The target is YcgZ, a two-component-system connector protein from Pantoea.

Target sequence: MHNSGNRKPADRFRNHYASDEAEARAFNMGTVVYELIDSGTVISRKSVCCKLLARLERCESPEEEHLYFRMIRSLFGRH

Starting nanobody, numbered sequentially along the chain: QVQLVESGGGLVQAGGSLRLSCAASGSVSRDSIMGWYRQAPGKQRELVATIFFSAIIDYADSVKGRFTISRDNAKNTVYLQMNSLKPEDTAVYYCRHRDLTRRGPKHYWGQGTQVTVSS

Folding the sequences together gives this model.
């Protein structure tokens, strides 16, 4: 069952971010979480990391690679 | 700078086994993604297996159940055990190291080791 109660309004979402990178990270983490929910996979550091690693493997630009790289680092408490 | 040295390639009959090793030296971090990729003549390099830490593992569908990736962090070495080899596994196998301890991604590749599977 998909719960759309966790969605954020676009204006409110933009109002909470100081940069395009922070917005991109929040958006992409959200889509990772929904992919896990949709597949029935338990949400954990490992399962989120697996999704980000798969995205790293398929990314088409240095900007995407940097984004997923930093998300993995953040997931394990590194900045 | 990280240097990667692959070994263990060779010629083997279909159904046989090989074990590849990739030793990493230099500024190696435990927080690295290591993996095996392969490239057959005239084809694009493709993922075979990746390992993060020693437990977050992914395989290409074509090798699942036949290949096993493992990692010895004390030796900074990653292994690929290849069982039930098929002629379509023939390729140059490359080790890859992606460093997560530095700002921005940094990639390192080995020189490659030839695996040839005869029918």
């Amino acid at each position: 069952m998909h719960n759309s109660g966790n969605r954020k309004p676009a204006d409110r979402f933009r109002n909470h971010y100081a940069s395009d990178e922070a917005e991109a990270r929040a958006f992409n983490m959200g889509t990772v979480v929904y992919e896990l929910i949709d597949s029935g996979t338990v949400i954990s550091r490992k399962s989120v990391c697996c999704k980000l690693l798969a995205r790293l493997e398929r990314c088409e630009s240095p900007e995407e690679e940097h984004l997923y790289f930093r998300m993995i680092r953040s997931l394990f408490g590194r900045h | 700078q990280v240097q990667l040295v692959e070994s263990g390639g060779g010629l083997v009959q279909a159904g046989g086994s090989l074990r590849l090793s990739c030793a990493a030296s230099g500024s190696v971090s435990r927080d690295s993604i290591m993996g095996w990729y392969r490239q057959a003549p005239g084809k694009q390099r493709e993922l075979v297996a990746t390992i993060f830490f020693s437990a977050i593992i992914d395989y290409a569908d074509s090798v699942k159940g036949r290949f096993t990736i493992s990692r010895d962090n004390a030796k900074n070495t990653v292994y690929l055990q290849m069982n039930s080899l098929k002629p379509e596994d023939t390729a140059v196998y490359y080790c890859r190291h992606r460093d997560l301890t530095r700002r921005g991604p940094k990639h390192y590749w080995g020189q490659g080791t030839q695996v040839t599977v005869s029918s």

All structures and outcomes here come from computed predictions, not from measurements.

## Trial 1

Problem: What's the binding verdict on T101W/P105L in the binder's CDR3?

Solution: Unfavorable: weaker predicted binding than the starting design, which remains the incumbent. P105 rests against target E65, H66 and F69, while T101 only grazes target R73. The variant has no reliable pose. Added bulk or lost proline rigidity could be responsible.

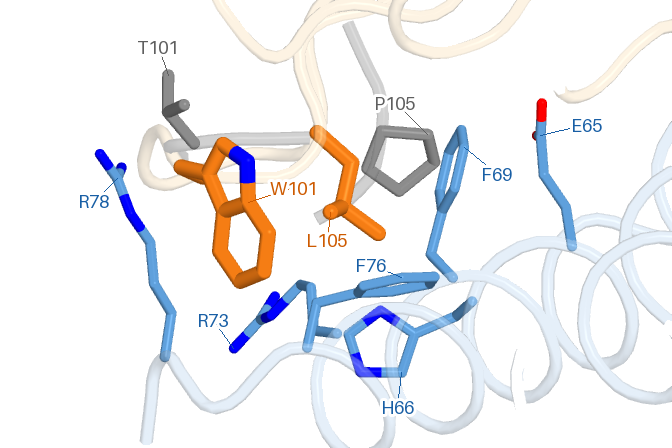
T101W/P105L near target E65, H66, F69 and R73, with old side chains gray, new ones orange and target residues blue. The close-ups each come from a single predicted structure, whose polar contacts are dashed; the text counts only contacts that most of the models share.

## Trial 2

Problem: With L100I/T101E in CDR3, is binding tightened or loosened?

Solution: Loosened, the prediction says. L100 lies against target F69 and makes a backbone hydrogen bond with target R73. Glutamate at 101 might seem to suit that arginine, but the variant cannot be placed with confidence, so neither swap can be singled out.

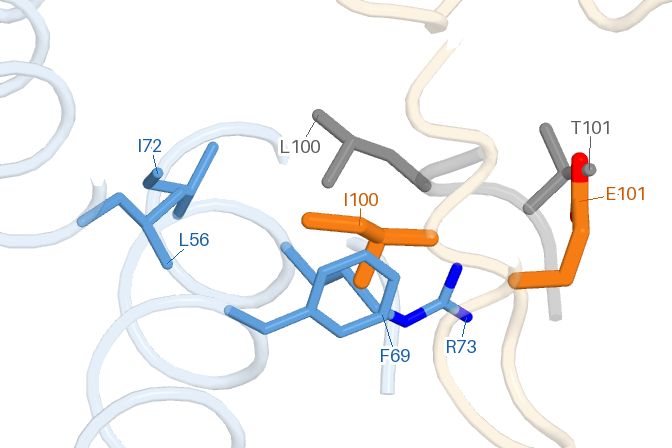
L100I/T101E laid onto the incumbent's pose, near target L56, F69, I72 and R73.

## Trial 3

Problem: How should the CDR3 variant R96Y rank against the incumbent?

Solution: Far below it in predicted binding. R96 forms a salt bridge with target E57. Tyrosine puts a neutral ring in place of the positive charge, which probably explains why no dependable pose emerges.

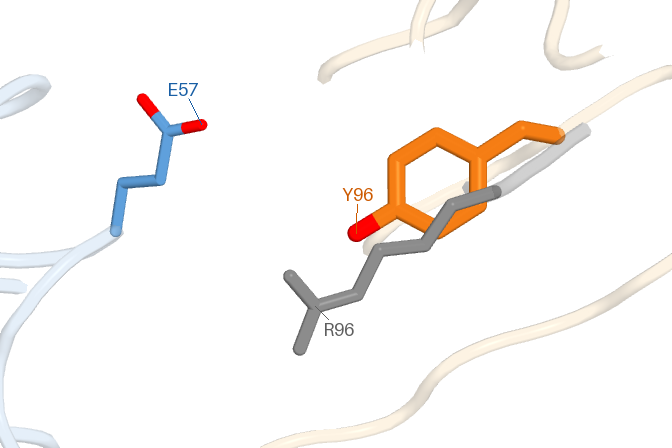
R96Y beside target E57.

## Trial 4

Problem: What's the verdict on R98I/H107S in CDR3?

Solution: Very unfavorable: much weaker predicted binding. R98 leans on target L56 and forms salt bridges with target E57 and E65, while H107 hydrogen-bonds to that same E65. Isoleucine cannot pair with acids and serine has little reach, so both swaps may contribute to the uncertain pose.

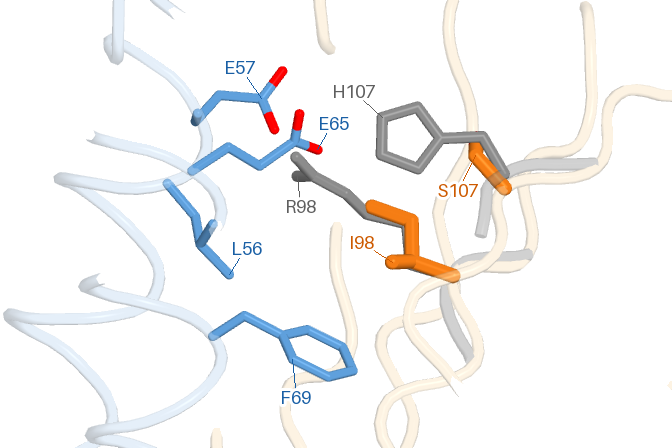
R98I/H107S laid onto the incumbent's pose, near target L56, E57, E65 and F69.

## Trial 5

Problem: Does I33Q/P105T tighten or loosen binding?

Solution: It loosens modelled binding and leaves the pose unresolved. I33 in CDR1 meets target L53, and P105 in CDR3 covers target E65, H66 and F69. Both swaps bring polar groups to places where nonpolar side chains pack, a plausible cost at either site.

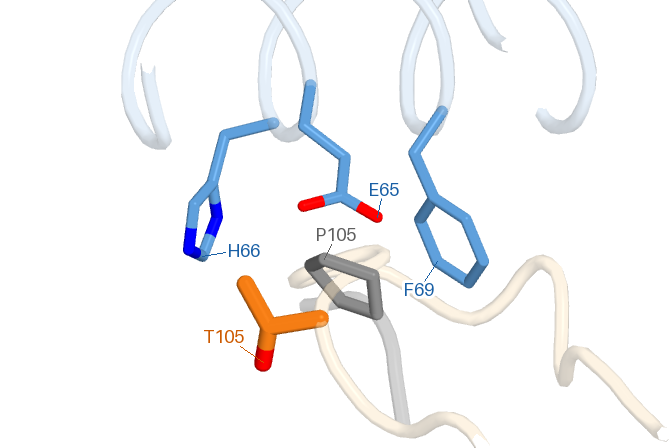
P105T laid onto the incumbent's pose, near target E65, H66 and F69.

## Trial 6

Problem: Where does I56R/L100A rank against the incumbent?

Solution: Below it in computed binding, with no trustworthy pose. I56 in CDR2 touches target K46 and C49, so an arginine there may be repelled by the lysine. In CDR3, alanine removes most of the leucine side chain that meets target F69. Either could matter.

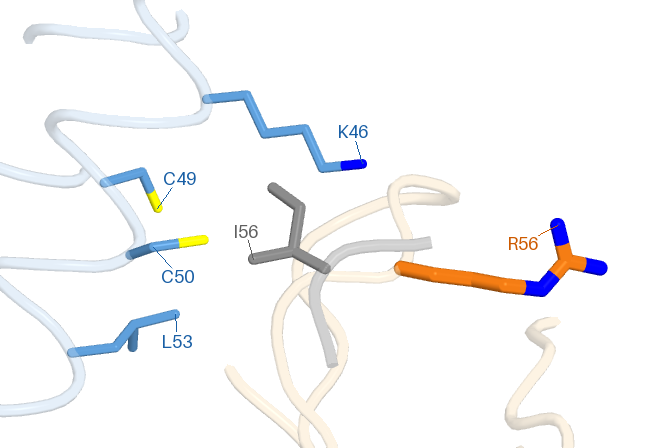
I56R near target K46, C49, C50 and L53.

## Trial 7

Problem: What's the binding verdict on F53A/R98P?

Solution: Strongly unfavorable: far weaker binding is predicted, and the placement is unclear. CDR2 gives up the ring that contacts target F76, while CDR3 loses the arginine that bridges target E57 and E65. Proline may also distort the backbone, but these effects cannot be separated.

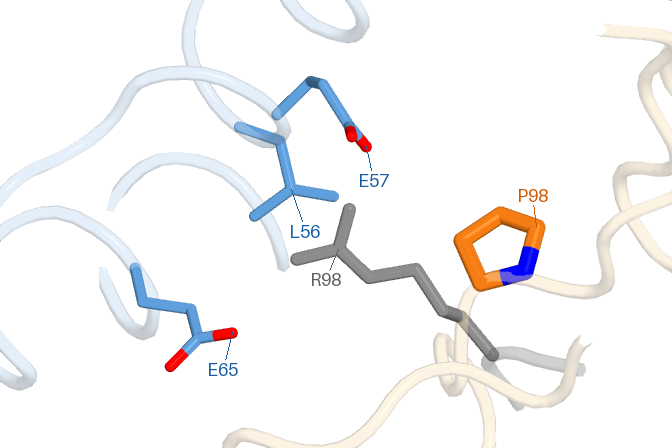
R98P near target L56, E57 and E65.

## Trial 8

Problem: With D99W in CDR3, is binding tightened or loosened?

Solution: Seemingly neither, by the prediction, so D99 stays. Aspartate and tryptophan alike only brush target F69, suggesting that the large ring finds little to bury itself against. Binder L100 gains packing with target R73, to no clear benefit.

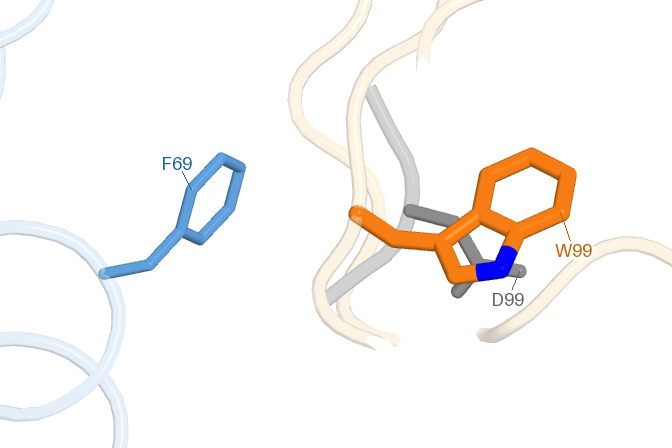
D99W beside target F69.

## Trial 9

Problem: How should T101V/R102Y in CDR3 rank against the incumbent?

Solution: Below it in predicted binding. T101 and R102 each make only glancing contact with target R73, yet the variant lacks a convincing pose. Such slight contacts do not explain the loss.

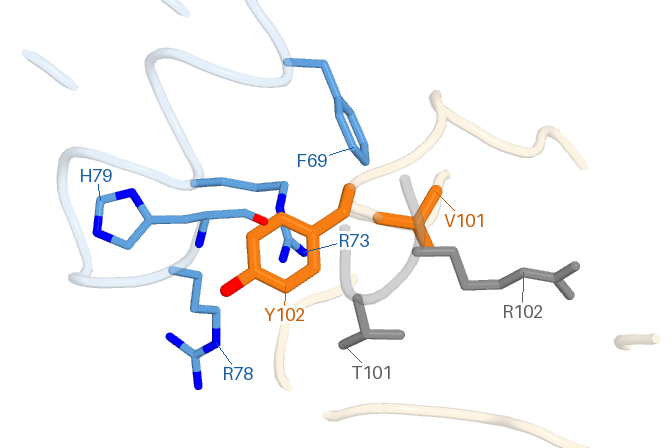
T101V/R102Y laid onto the incumbent's pose, near target F69, R73, R78 and H79.

## Trial 10

Problem: What's the verdict on R96T in CDR3?

Solution: Unfavorable: weaker computed binding and a doubtful pose. Threonine is short and neutral, so it cannot keep the salt bridge to target E57. The setback is smaller than with tyrosine, perhaps because both remove the charge but only tyrosine introduces a broad, rigid ring.

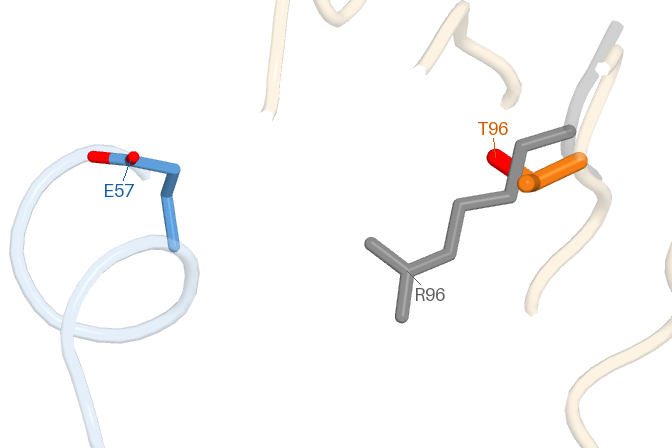
R96T beside target E57.

## Trial 11

Problem: Is binding tightened or loosened by P105H in CDR3?

Solution: Loosened, by the look of the prediction. Proline fits against target E65, H66 and F69, whereas the histidine variant has no settled placement. This lone swap suggests that proline's compact shape or backbone restraint matters, consistent with the paired trials containing leucine or threonine here.

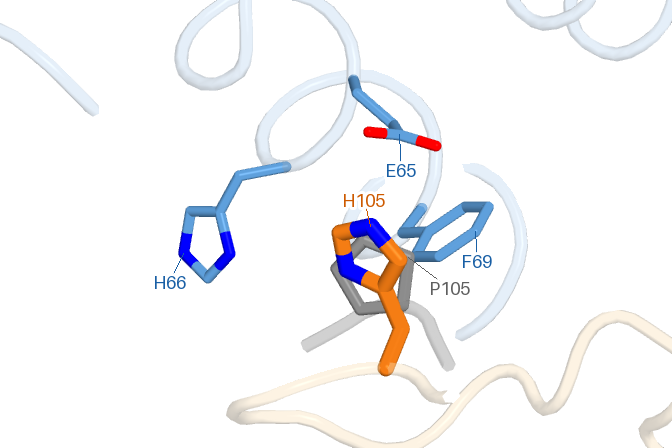
P105H near target E65, H66 and F69.

## Trial 12

Problem: Where does T101A in CDR3 rank against the incumbent?

Solution: Below it in modelled binding, without a reliable pose. Threonine's faint contact with target R73 hardly accounts for this. Variants carrying tryptophan, glutamate or valine here also lose ground, though alongside other swaps, so T101 may help shape the loop.

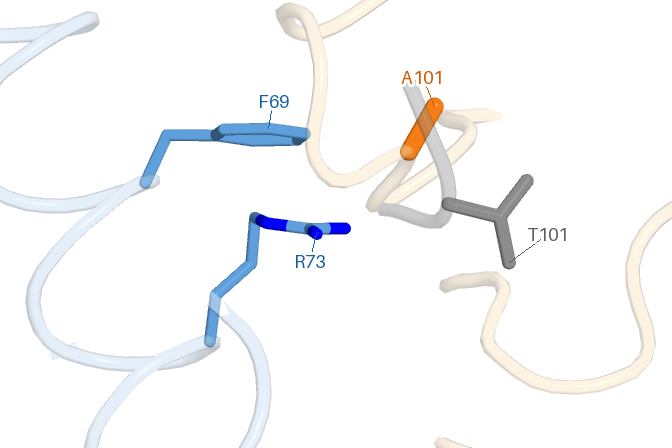
T101A laid onto the incumbent's pose, near target F69 and R73.

## Trial 13

Problem: What's the binding verdict on I56M/L100D?

Solution: Favorable: stronger predicted binding, and this variant becomes the incumbent. In CDR2, flexible M56 keeps the contacts with target K46 and C49 and also reaches target F76. In CDR3, D100 retains the packing with target F69 and the backbone hydrogen bond with target R73. It also packs against target H66 and hydrogen-bonds to it, a bond leucine's side chain cannot make.

Elsewhere, binder D31 gains a backbone hydrogen bond with target R73 and packing with R73 and R78, while binder F52 loses touch with target C49. Neither swap is tested alone, so the credit belongs to the pair.

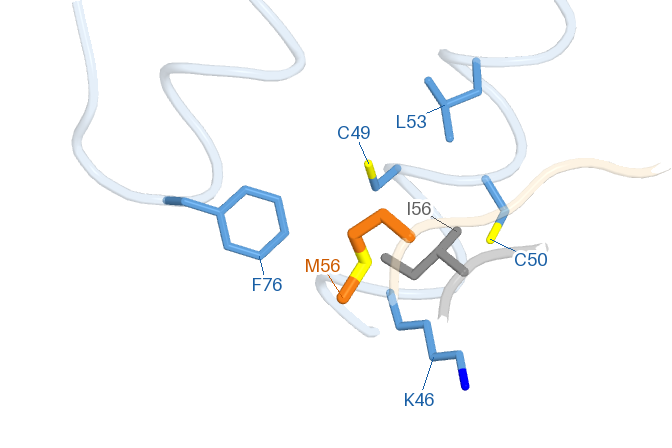
I56M near target K46, C49, C50, L53 and F76.

## Trial 14

Problem: With T50K in CDR2, is binding tightened or loosened?

Solution: Loosened, as modelled. T50 scarcely reaches target L53 and E57. Lysine packs against both, hydrogen-bonds to the L53 backbone and forms a salt bridge with E57. However, binder R96 loses its own bridge to E57, so the new charge appears to compete for an acid that already has partners.

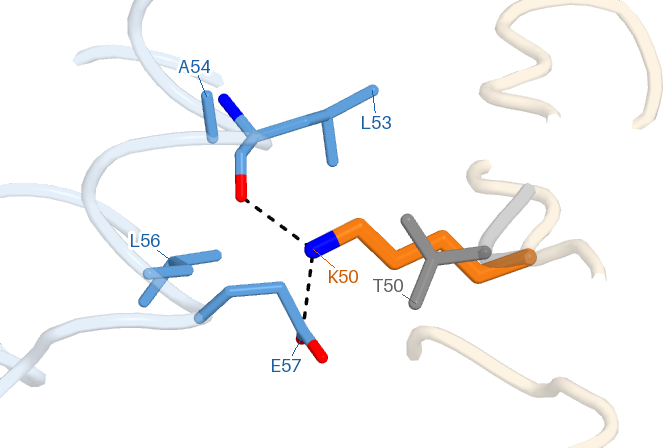
T50K near target L53, A54, L56 and E57.

## Trial 15

Problem: How should D58E in CDR2 rank against the incumbent?

Solution: About level in predicted binding, and the swap is not kept. D58 sits against target A54, whereas glutamate merely skims target C50. The charge is unchanged, and the lost contact apparently counts for little.

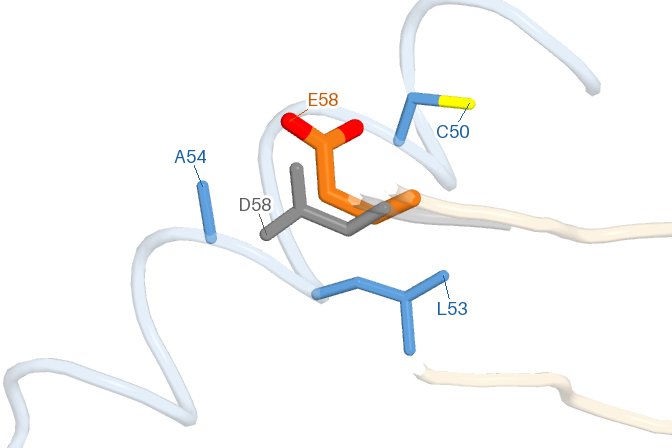
D58E near target C50, L53 and A54.

## Trial 16

Problem: What's the verdict on G104D in CDR3?

Solution: Favorable: stronger computed binding, so G104D joins the incumbent. Neither glycine nor aspartate touches the target steadily. Instead, neighboring binder R103 gains a salt bridge with target E21, plus a hydrogen bond and packing with target H66. Replacing flexible glycine may favor a loop shape that presents this arginine.

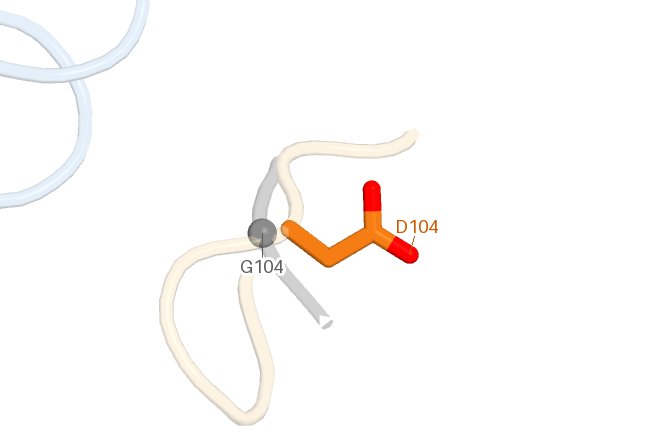
G104D, with no target residue close enough to be drawn.

## Trial 17

Problem: Does D58H in CDR2 tighten or loosen binding?

Solution: It tightens predicted binding and is carried forward. Histidine keeps aspartate's contact with target A54 and adds one with target L53. A largely neutral ring plausibly suits this nonpolar patch better than either aspartate or glutamate.

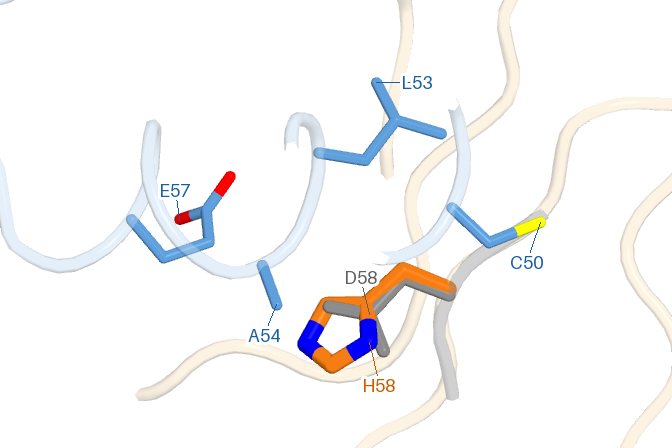
D58H near target C50, L53, A54 and E57.

## Trial 18

Problem: Where does R98T in CDR3 rank against the incumbent?

Solution: Far below it in predicted binding, with no dependable pose. R98 now lies against target L56 and F69 while bridging target E57 and E65. Threonine has neither the length nor the charge for this, the likely reason that a single swap costs so much.

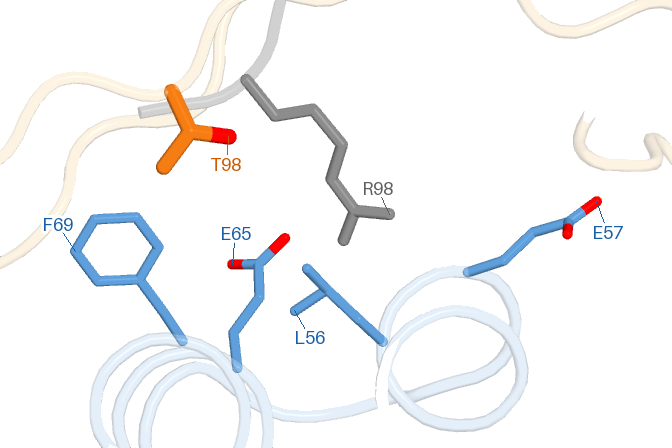
R98T near target L56, E57, E65 and F69.

## Trial 19

Problem: What's the binding verdict on I57S/R98T?

Solution: Very unfavorable: much weaker modelled binding and an uncertain placement. I57 in CDR2 only grazes target C50 and L53, while R98 supplies the bridges to target E57 and E65. R98T alone produces a large loss, and I57S does not rescue it.

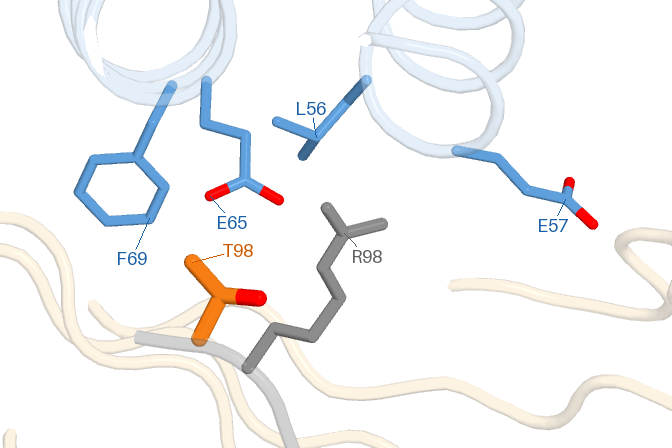
R98T in the paired variant, near target L56, E57, E65 and F69.

## The resulting design

The best design is I56M/D58H/L100D/G104D. Its predicted binding ranks far above that of the starting nanobody, with moderate confidence in the modelled interface.

Final sequence: QVQLVESGGGLVQAGGSLRLSCAASGSVSRDSIMGWYRQAPGKQRELVATIFFSAMIHYADSVKGRFTISRDNAKNTVYLQMNSLKPEDTAVYYCRHRDDTRRDPKHYWGQGTQVTVSS

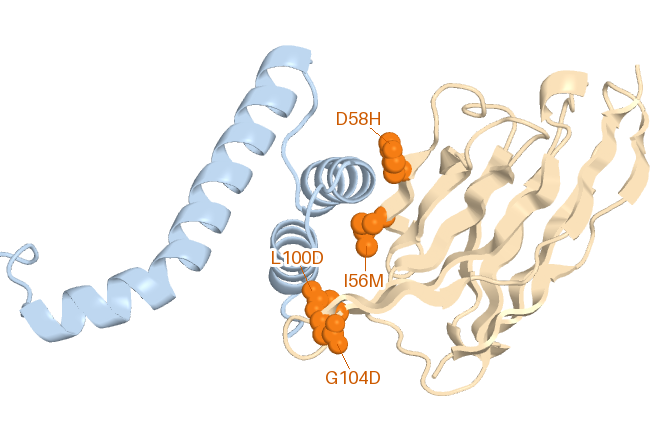
The whole final complex, with the target pale blue, the binder pale orange and side chains that differ from the start as orange spheres.

## What does YcgZ want from a binder?

The predictions favor a long, positive side chain at binder position 98, where arginine spans target E57 and E65. Binder Y37 and H107 add hydrogen bonds to those respective acids. Arginine is also preferred at 96 where tested, although its bridge to target E57 is not among the final model's contacts.

Nonpolar and aromatic side chains suit the patch around target L53, A54, I72 and F76, which binder I33, F52, F53, M56 and H58 cover. Of these, only H58 has its benefit isolated.

Polar partners complete the interface: binder D31 pairs with target R78, binder D99 with target R73, binder D100 with target H66, and binder R103 with target E21, despite lying near the like charge of target R70. The predictions also favor T101, D104 and P105 in CDR3, possibly for the loop shape they support.

They argue against removing the charge at 96 or 98, adding a competing lysine at 50, and replacing T101 or P105. Direct contacts alone are an incomplete guide: K50 gains them and weakens predicted binding, while D104 makes no steady contact and strengthens it.